# Varying a minibinder against an ANR family transcriptional regulator

The target is an ANR family transcriptional regulator from Vibrio owensii, or possibly one domain of it.

Target sequence: MTTTLKAESDYVEFARQACKFEREGGWSQAFEYWMKANDCAARPEHQTWSRLRAEFCAARSGNPIRLKRFYGLAVMK

Starting binder: SEKEILKKLFKTIEYYRNEIEDKLEELYDNKKKRKESFKLFLEYEDVKNEVDEVILKGISKGKLKEAHKEVKKLLEKQLKKVEKAMQ

Here is the predicted structure of the unmutated complex.
Amino acid sequence: MTTTLKAESDYVEFARQACKFEREGGWSQAFEYWMKANDCAARPEHQTWSRLRAEFCAARSGNPIRLKRFYGLAVMK
Amino acid sequence: SEKEILKKLFKTIEYYRNEIEDKLEELYDNKKKRKESFKLFLEYEDVKNEVDEVILKGISKGKLKEAHKEVKKLLEKQLKKVEKAMQ
């Protein structure tokens, strides 16, 4: 695997994990994974997107979890 | 520019997510529509997952304008469903 292909594969993996945490309201964990994605991002588009999402997640850290009542009901999902 | 399209994509996602989530909370507070609100929430979770994949693929293929259009379509469709349920 070339360095560029590995970097894109690593980025996608970290970005998907960050997205999962965002959906669950785990903003600090999402931030960590967006930063991992940013660290390995070779493409400017990935660098920009991961930075924007990391900043968003950091800003939401400590805010009440939205849709909390629904996530309690969806625990078996 | 690509940076500006990405910022627009970011703003589009946050606008629709805020709208959908605010309305889902409101719908849940209506006891008669609570079960419907949960069904719409589950659909929204699937829509969010699909949006994430559209963004990942769109950025990887350099098709940012197309990704933005599809993301807006997916989120707007879900918002309309929630709004209809509130009527």
């Amino acid at each position: 695997m070339t360095t560029t292909l590995k970097a894109e594969s690593d980025y996608v993996e970290f970005a998907r994990q960050a997205c999962k945490f965002e959906r669950e309201g785990g903003w600090s964990q999402a931030f960590e994974y967006w930063m991992k994605a940013n660290d390995c991002a070779a493409r400017p588009e990935h660098q920009t997107w991961s930075r924007l999402r990391a900043e968003f997640c950091a800003a939401r850290s400590g805010n009440p979890i939205r849709l909390k009542r629904f996530y309690g009901l969806a625990v078996m999902k | 520019s690509e940076k500006e399209i990405l910022k627009k994509l970011f703003k589009t996602i946050e606008y629709y997510r805020n709208e959908i989530e605010d309305k889902l909370e409101e719908l849940y507070d209506n006891k008669k529509k609570r079960k419907e609100s949960f069904k719409l929430f589950l659909e929204y979770e699937d829509v969010k997952n699909e949006v994430d994949e559209v963004i990942l693929k769109g950025i990887s293929k350099g098709k940012l304008k197309e990704a933005h259009k599809e993301v807006k379509k997916l989120l707007e469709k879900q918002l309309k469903k929630v709004e209809k349920a509130m009527q």

None of these binders has been made or tested; all structures and binding effects are predictions.

## Helix 1 and the target's Arg66–Phe70 stretch

Trial 1 sets E21L+E25M+S37F against the starting design, and the predicted advantage goes to the starting design by a wide margin. There, the binder's Glu21 and Glu25 form salt bridges with the target's Arg66 and Arg69, respectively. Glu25 also hydrogen-bonds to the backbone of target Leu67, and binder Ser37 rests against target Phe70. The variant cannot be placed reliably on the target. Lost charge pairs or crowding at position 37 could be responsible, but the trial does not separate them. The changes are dropped.

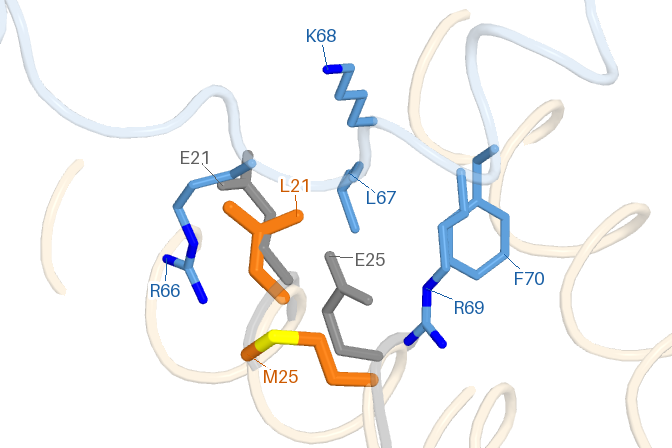
E21L and E25M overlaid on the earlier pose, with old side chains in gray, new ones in orange and target residues Arg66 to Phe70 in blue. The close-ups each come from a single predicted structure, whose polar contacts are dashed; the discussion ignores those that don't recur across predictions.

## The central helices, around target Arg23 and Trp49

In trial 2, introducing N49F lowers the binder's predicted affinity. Asn49, on the binder's helix 2, only grazes target Arg23. The model gives no dependable placement for the variant, so contacts cannot explain the loss, though an aromatic ring may be a poor fit for this spot. Asn49 stays.

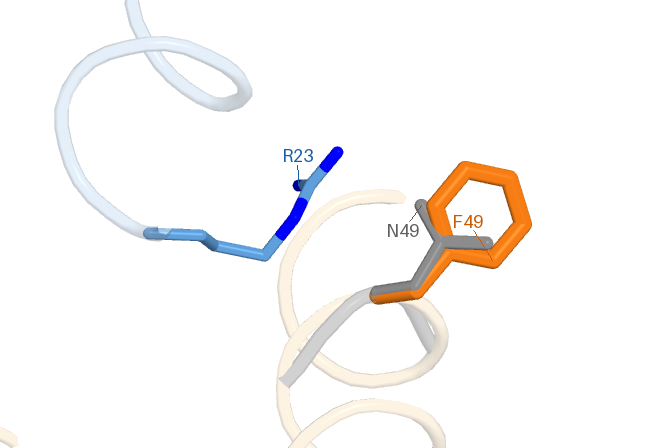
N49F overlaid on the earlier pose, beside target Arg23.

With L9V, in trial 3, binding is expected to stay about level with the starting design. Leu9, on the binder's helix 1, lies against target Trp49, and the shorter valine still reaches that ring. Elsewhere, binder Leu56 gains contact with target Val12, while binder Glu14 loses its salt bridge to target Arg53. Either aliphatic side chain seems adequate, and Leu9 is retained.

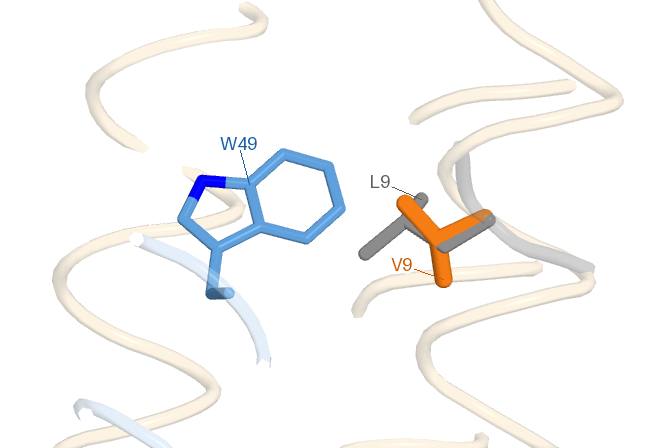
L9V next to target Trp49.

According to the prediction for trial 4, N49E makes the binder far better at holding the target. Where asparagine hardly reached target Arg23, binder Glu49 packs against it. The longer side chain probably supplies the missing reach. Although the charges are opposite, no salt bridge is modelled between them, and the one from binder Glu14 to target Arg53 is lost. This variant becomes the best design so far.

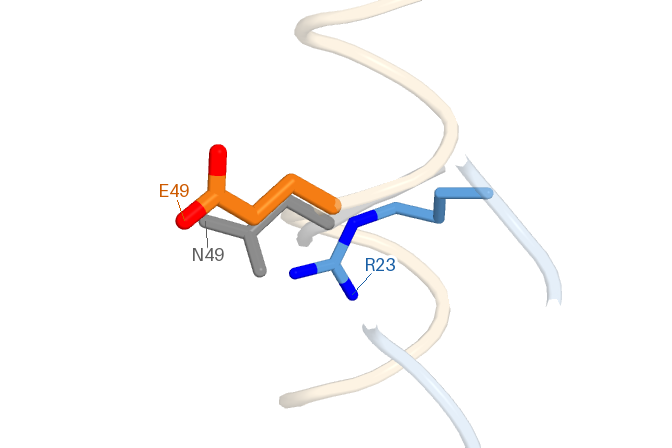
N49E next to target Arg23.

Trial 5 compares E49D+G58S+S60E with the best design so far, and predicted binding strongly favors the existing design. Binder Asp49 trades packing on target Arg23 for a salt bridge with it. Farther along helix 2, position 58 makes no steady target contact as either glycine or serine, and Glu60 keeps the backbone hydrogen bond that Ser60 made to target Arg43. Binder Glu14 even regains its bridge to target Arg53. These contacts do not account for so large a loss, and no single change can be blamed. All are discarded.

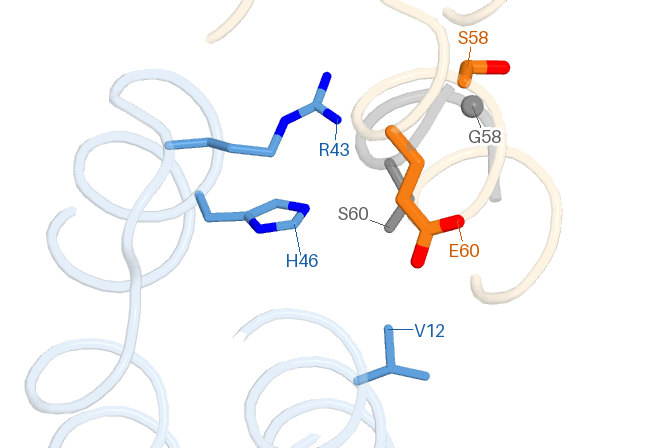
G58S and S60E with target Val12, Arg43 and His46.

Introducing E49K in trial 6 leaves predicted affinity about unchanged. Binder Lys49 lies along target Arg23 as glutamate does, despite the reversed charge. Taken with the asparagine and phenylalanine results, this suggests that the position rewards a long, flexible side chain with a polar tip, whatever the sign of its charge. Glu49 remains.

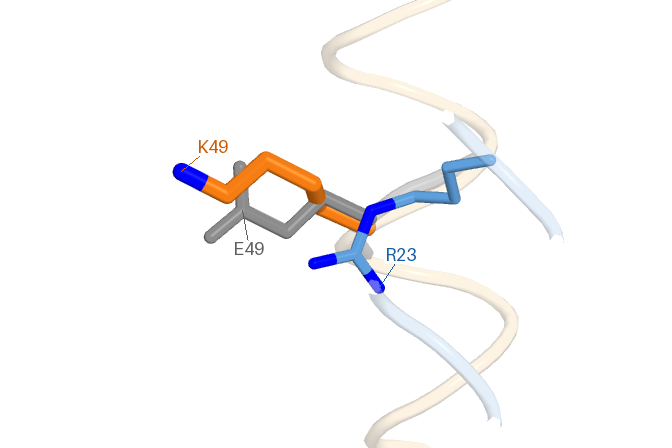
E49K beside target Arg23.

With D52M, in trial 7, binding is expected to fall far below that of the best design so far. Asp52, on the binder's helix 2, touches target Cys19 and forms a salt bridge with target Arg23. Methionine cannot supply that charge pair, which is a plausible cause, although the variant's pose is too uncertain to confirm it. Asp52 is kept.

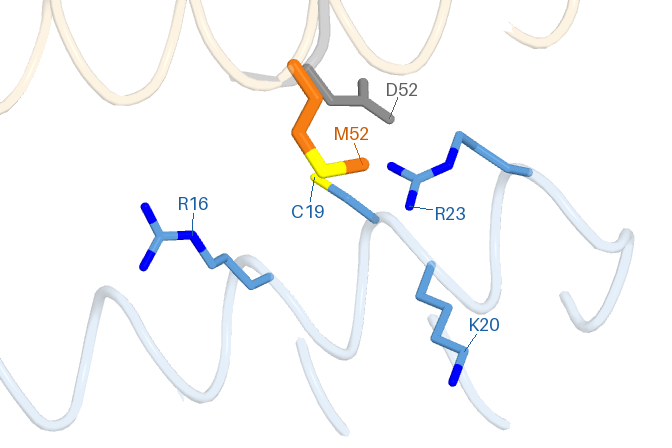
D52M overlaid on the earlier pose, among target Arg16, Cys19, Lys20 and Arg23.

In trial 8, the prediction is that K48L makes the binder better at holding the target. Lys48, on the binder's helix 2, hydrogen-bonds to target Tyr71; leucine gives that up and settles against target Arg23. A compact nonpolar group may suit the arginine's hydrocarbon stem while removing a nearby positive charge.

The effects spread across the interface. Binder Asn18 gains a hydrogen bond and Glu21 a salt bridge to target Arg60, which also comes near the like-charged binder Arg17. Binder Leu6 loses contact with target Trp49, as do binder Leu24 and Phe41 with target Leu67. K48L is carried forward alongside N49E.

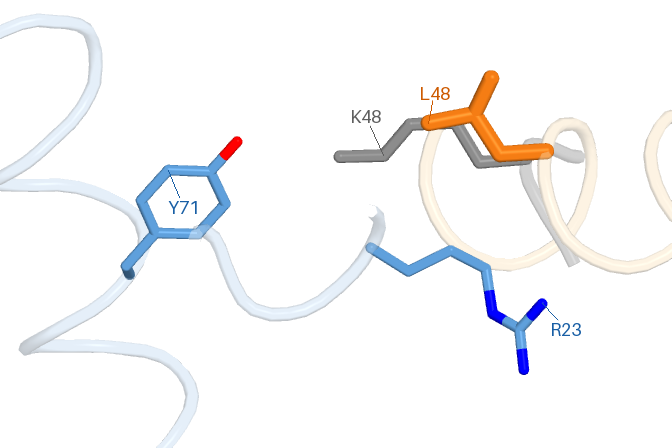
K48L with target Arg23 and Tyr71.

## The target's Leu67 loop and the helix after it

Trial 9 weighs E25D against the best design so far, and the variant comes off worse in predicted binding. Binder Asp25 preserves both the packing on target Leu67 and the hydrogen bond to its backbone, and adds a salt bridge to target Arg69. New packing appears nearby, including binder Leu24 on target Leu67, while binder Glu45 loses touch with target Arg23. The contacts offer no clear reason for the decline, so an added salt bridge is no guarantee of improvement. The variant is set aside.

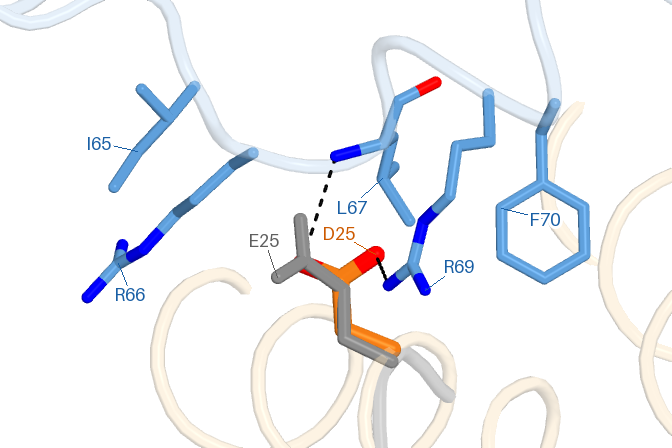
E25D with target Ile65, Arg66, Leu67, Arg69 and Phe70.

In trial 10, introducing E25M+S37W+L42W sharply decreases predicted affinity. Binder Met25 loses the glutamate's hold on target Leu67 and only brushes target Arg69. On helix 2, Trp37 meets target Leu73 where serine met target Phe70, and Trp42 has no steady partner where leucine touched target Lys77. Binder Glu21, Tyr28 and Phe38 also lose packing on target Leu67, Phe70 and Leu73, respectively. Added bulk and the missing hydrogen bond may together loosen this patch. None of the changes is kept.

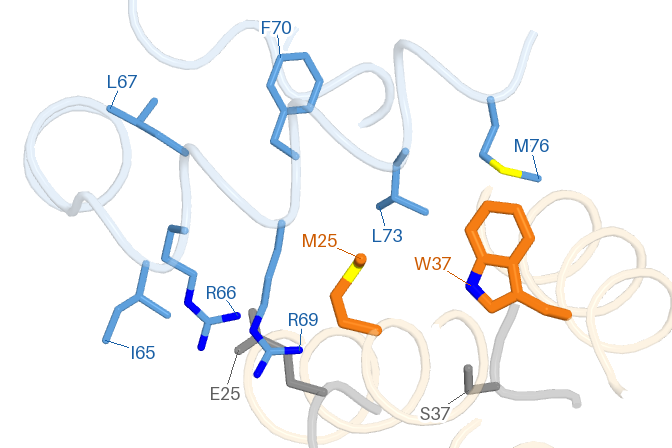
E25M and S37W with target residues including Leu67, Arg69, Phe70 and Leu73.

## Across the face, from target Trp49 and Arg53 to Arg23 and Leu67

With F10N, in trial 11, binding is expected to roughly match the best design so far. Phe10, on the binder's helix 1, nestles among target Trp49, Leu52, Arg53 and Phe56. Asparagine still touches Trp49 and Leu52, gives up Phe56 and hydrogen-bonds to Arg53. Binder Leu6 and Arg17 gain packing on target Trp49 and Trp27, respectively, while binder Glu45 loses it on target Arg23. The new contacts may offset the loss of the ring. The best design so far is unchanged.

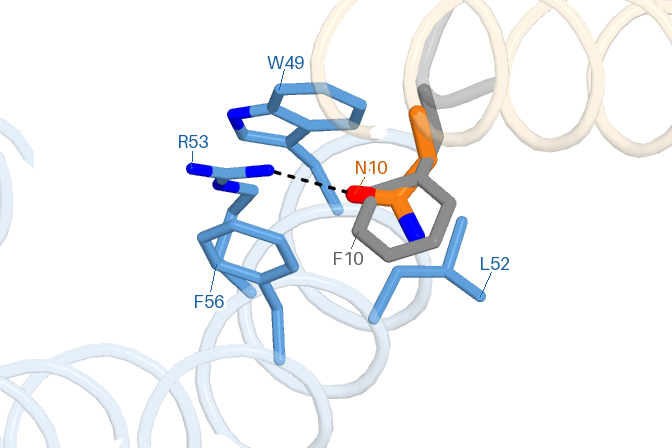
F10N among target Trp49, Leu52, Arg53 and Phe56.

According to the prediction for trial 12, E45Q makes the binder worse at holding the target. Glu45, on the binder's helix 2, leans on target Arg23, whereas glutamine hydrogen-bonds to that residue's backbone. Binder Leu6 regains target Trp49, and binder Asn18 adds a backbone hydrogen bond with target Arg66. The change removes a negative charge near an arginine, but the contacts alone do not explain the result. This variant is not adopted.

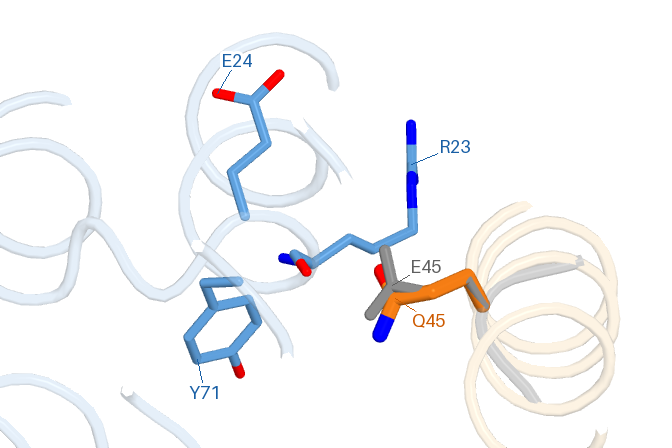
E45Q with target Arg23, Glu24 and Tyr71.

Trial 13 sets F38W+L56Y+I59L against the best design so far, which holds a large predicted advantage. At the end of helix 2, binder Leu56 had covered target Val12 and Arg16, while Ile59 had touched target Glu45 and Trp49 and made a backbone hydrogen bond with target Arg43. Neither replacement keeps a steady contact. Binder position 38 moves from target Leu73 and Ala74 to Pro64, Ile65 and Lys68. The binder appears to sit differently, though which change drives this is unknown. All are dropped.

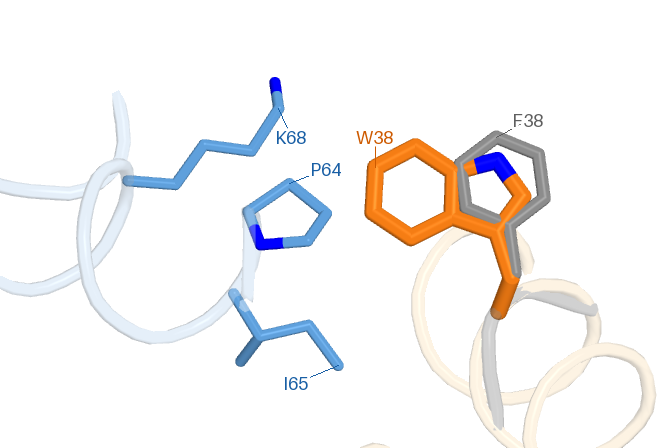
F38W near target Pro64, Ile65 and Lys68, with the old binder overlaid on the new pose.

In trial 14, introducing F10N+E25D+E45Q increases predicted affinity. Binder Asn10 again hydrogen-bonds to target Arg53, and Gln45 to the backbone of target Arg23, where the old residues only packed. Asp25 keeps its hold on target Leu67 and now makes a backbone hydrogen bond with target Arg69. Binder Arg17 lies against target Trp27 and is no longer close to the like charge of target Arg53. Binder Leu6 and Asn18 gain packing, while Leu42 loses it.

Made singly in the same design, one of these changes was neutral and the other two were harmful. Their effects therefore do not simply add, perhaps because together they let the helices settle slightly differently. All three are carried forward.

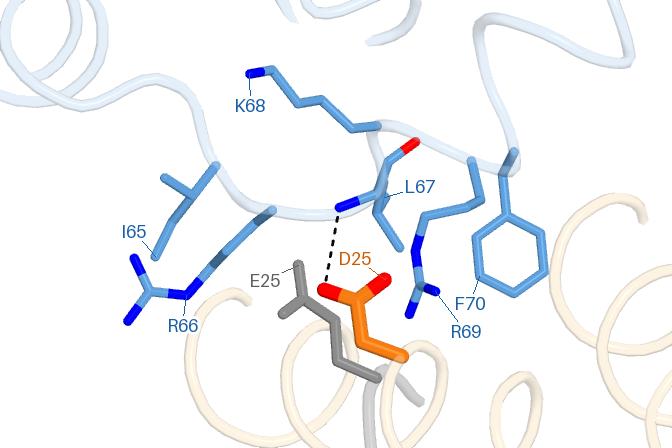
E25D, as part of the combined change, with target residues Ile65 to Phe70.

With N10Q+I55A+Q78K, in trial 15, binding is expected to stay about level with the best design so far. Binder Gln10 keeps the asparagine's contacts and also reaches target Phe56. Ala55 scarcely meets target Trp49, against which isoleucine packed, and position 78, on helix 3, has no steady target contact either way. Binder Asp52 gains a salt bridge to target Arg53 but nears the like-charged target Glu22. Binder Ser60 gains a hydrogen bond to target His46, while Ile59 loses one to target Arg43. Gains and losses may cancel, and the changes are not kept.

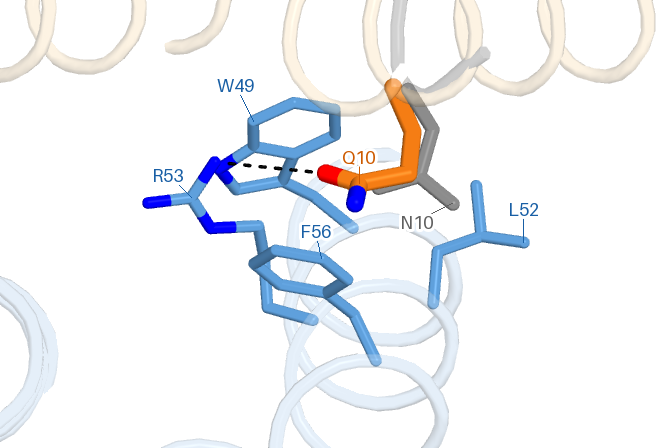
N10Q among target Trp49, Leu52, Arg53 and Phe56.

In trial 16, N10W is predicted to weaken the binder's hold on the target. Binder Trp10 contacts target Trp49, Leu52, Arg53 and Phe56, as phenylalanine did, without the asparagine's hydrogen bond. Binder Glu14 loses target Phe56, binder Arg17 leaves target Trp27 and nears target Arg53 again, and binder Ser60 loses its bond to target Arg43. Since phenylalanine and asparagine tied earlier, the likelier problem is that the larger ring displaces its neighbors. Asn10 stays.

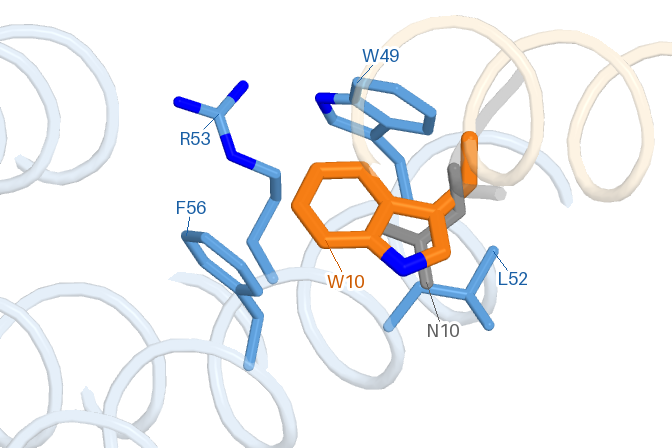
N10W among target Trp49, Leu52, Arg53 and Phe56.

Trial 17 compares L48Y with the best design so far, and predicted binding favors keeping leucine. Both binder side chains rest on target Arg23, and the variant even adds contacts from binder Arg17 to target Phe56 and from binder Phe38 to target Phe70. The contacts leave the loss unexplained, though the larger, more rigid tyrosine may fit less comfortably. Leu48 stays.

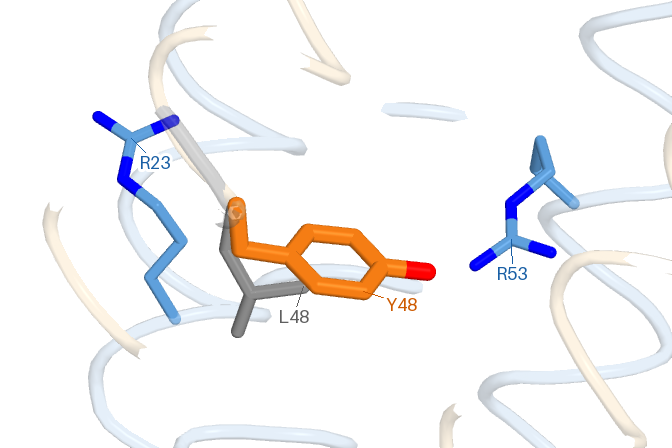
L48Y with target Arg23 and Arg53.

## The whole interface

The best design overall comes from trial 14. It carries F10N+E25D+E45Q+K48L+N49E, is modelled with a confident interface, and is predicted to bind far better than the start.

Final binder: SEKEILKKLNKTIEYYRNEIEDKLDELYDNKKKRKESFKLFLEYQDVLEEVDEVILKGISKGKLKEAHKEVKKLLEKQLKKVEKAMQ

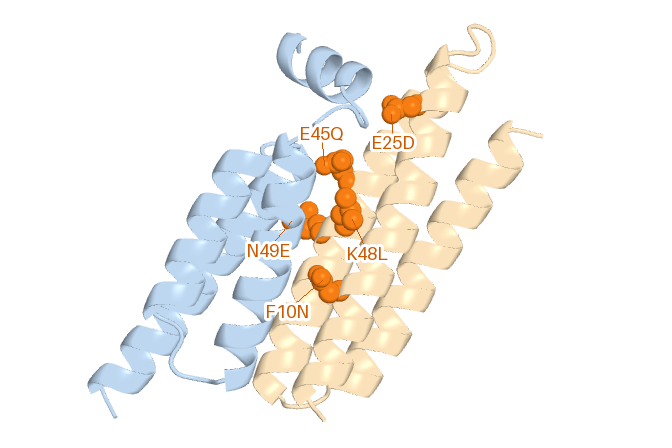
The final complex, with the target in pale blue, the binder in pale orange and the side chains that differ from the start as orange spheres.

The predictions favor a binder whose helix 2 surrounds target Arg23, with leucine at position 48, a long, flexible glutamate or lysine at 49, and aspartate at 52 for the salt bridge. Asn10, Asp25 and Gln45 are favored as a set, although none helps alone.

The favored design also faces the target's Arg60, Arg66 and Arg69 with acidic residues at binder positions 21, 22, 25 and 29. Aliphatic binder residues at 6, 9, 13, 55 and 59 cover target Trp49, with valine tolerated at 9, while aromatic ones at 28, 38 and 41 cover the patch around target Phe70 and Leu73. Most of these roles rest on the modelled structure rather than on isolated changes.

The predictions disfavor tryptophan at binder position 10, tyrosine at 48, phenylalanine at 49 and methionine at 52. They also disfavor the combinations that swap helix 1 acids for hydrophobic residues while enlarging Ser37, and those that rework binder positions 56 to 60, although no single change in those sets can be held responsible.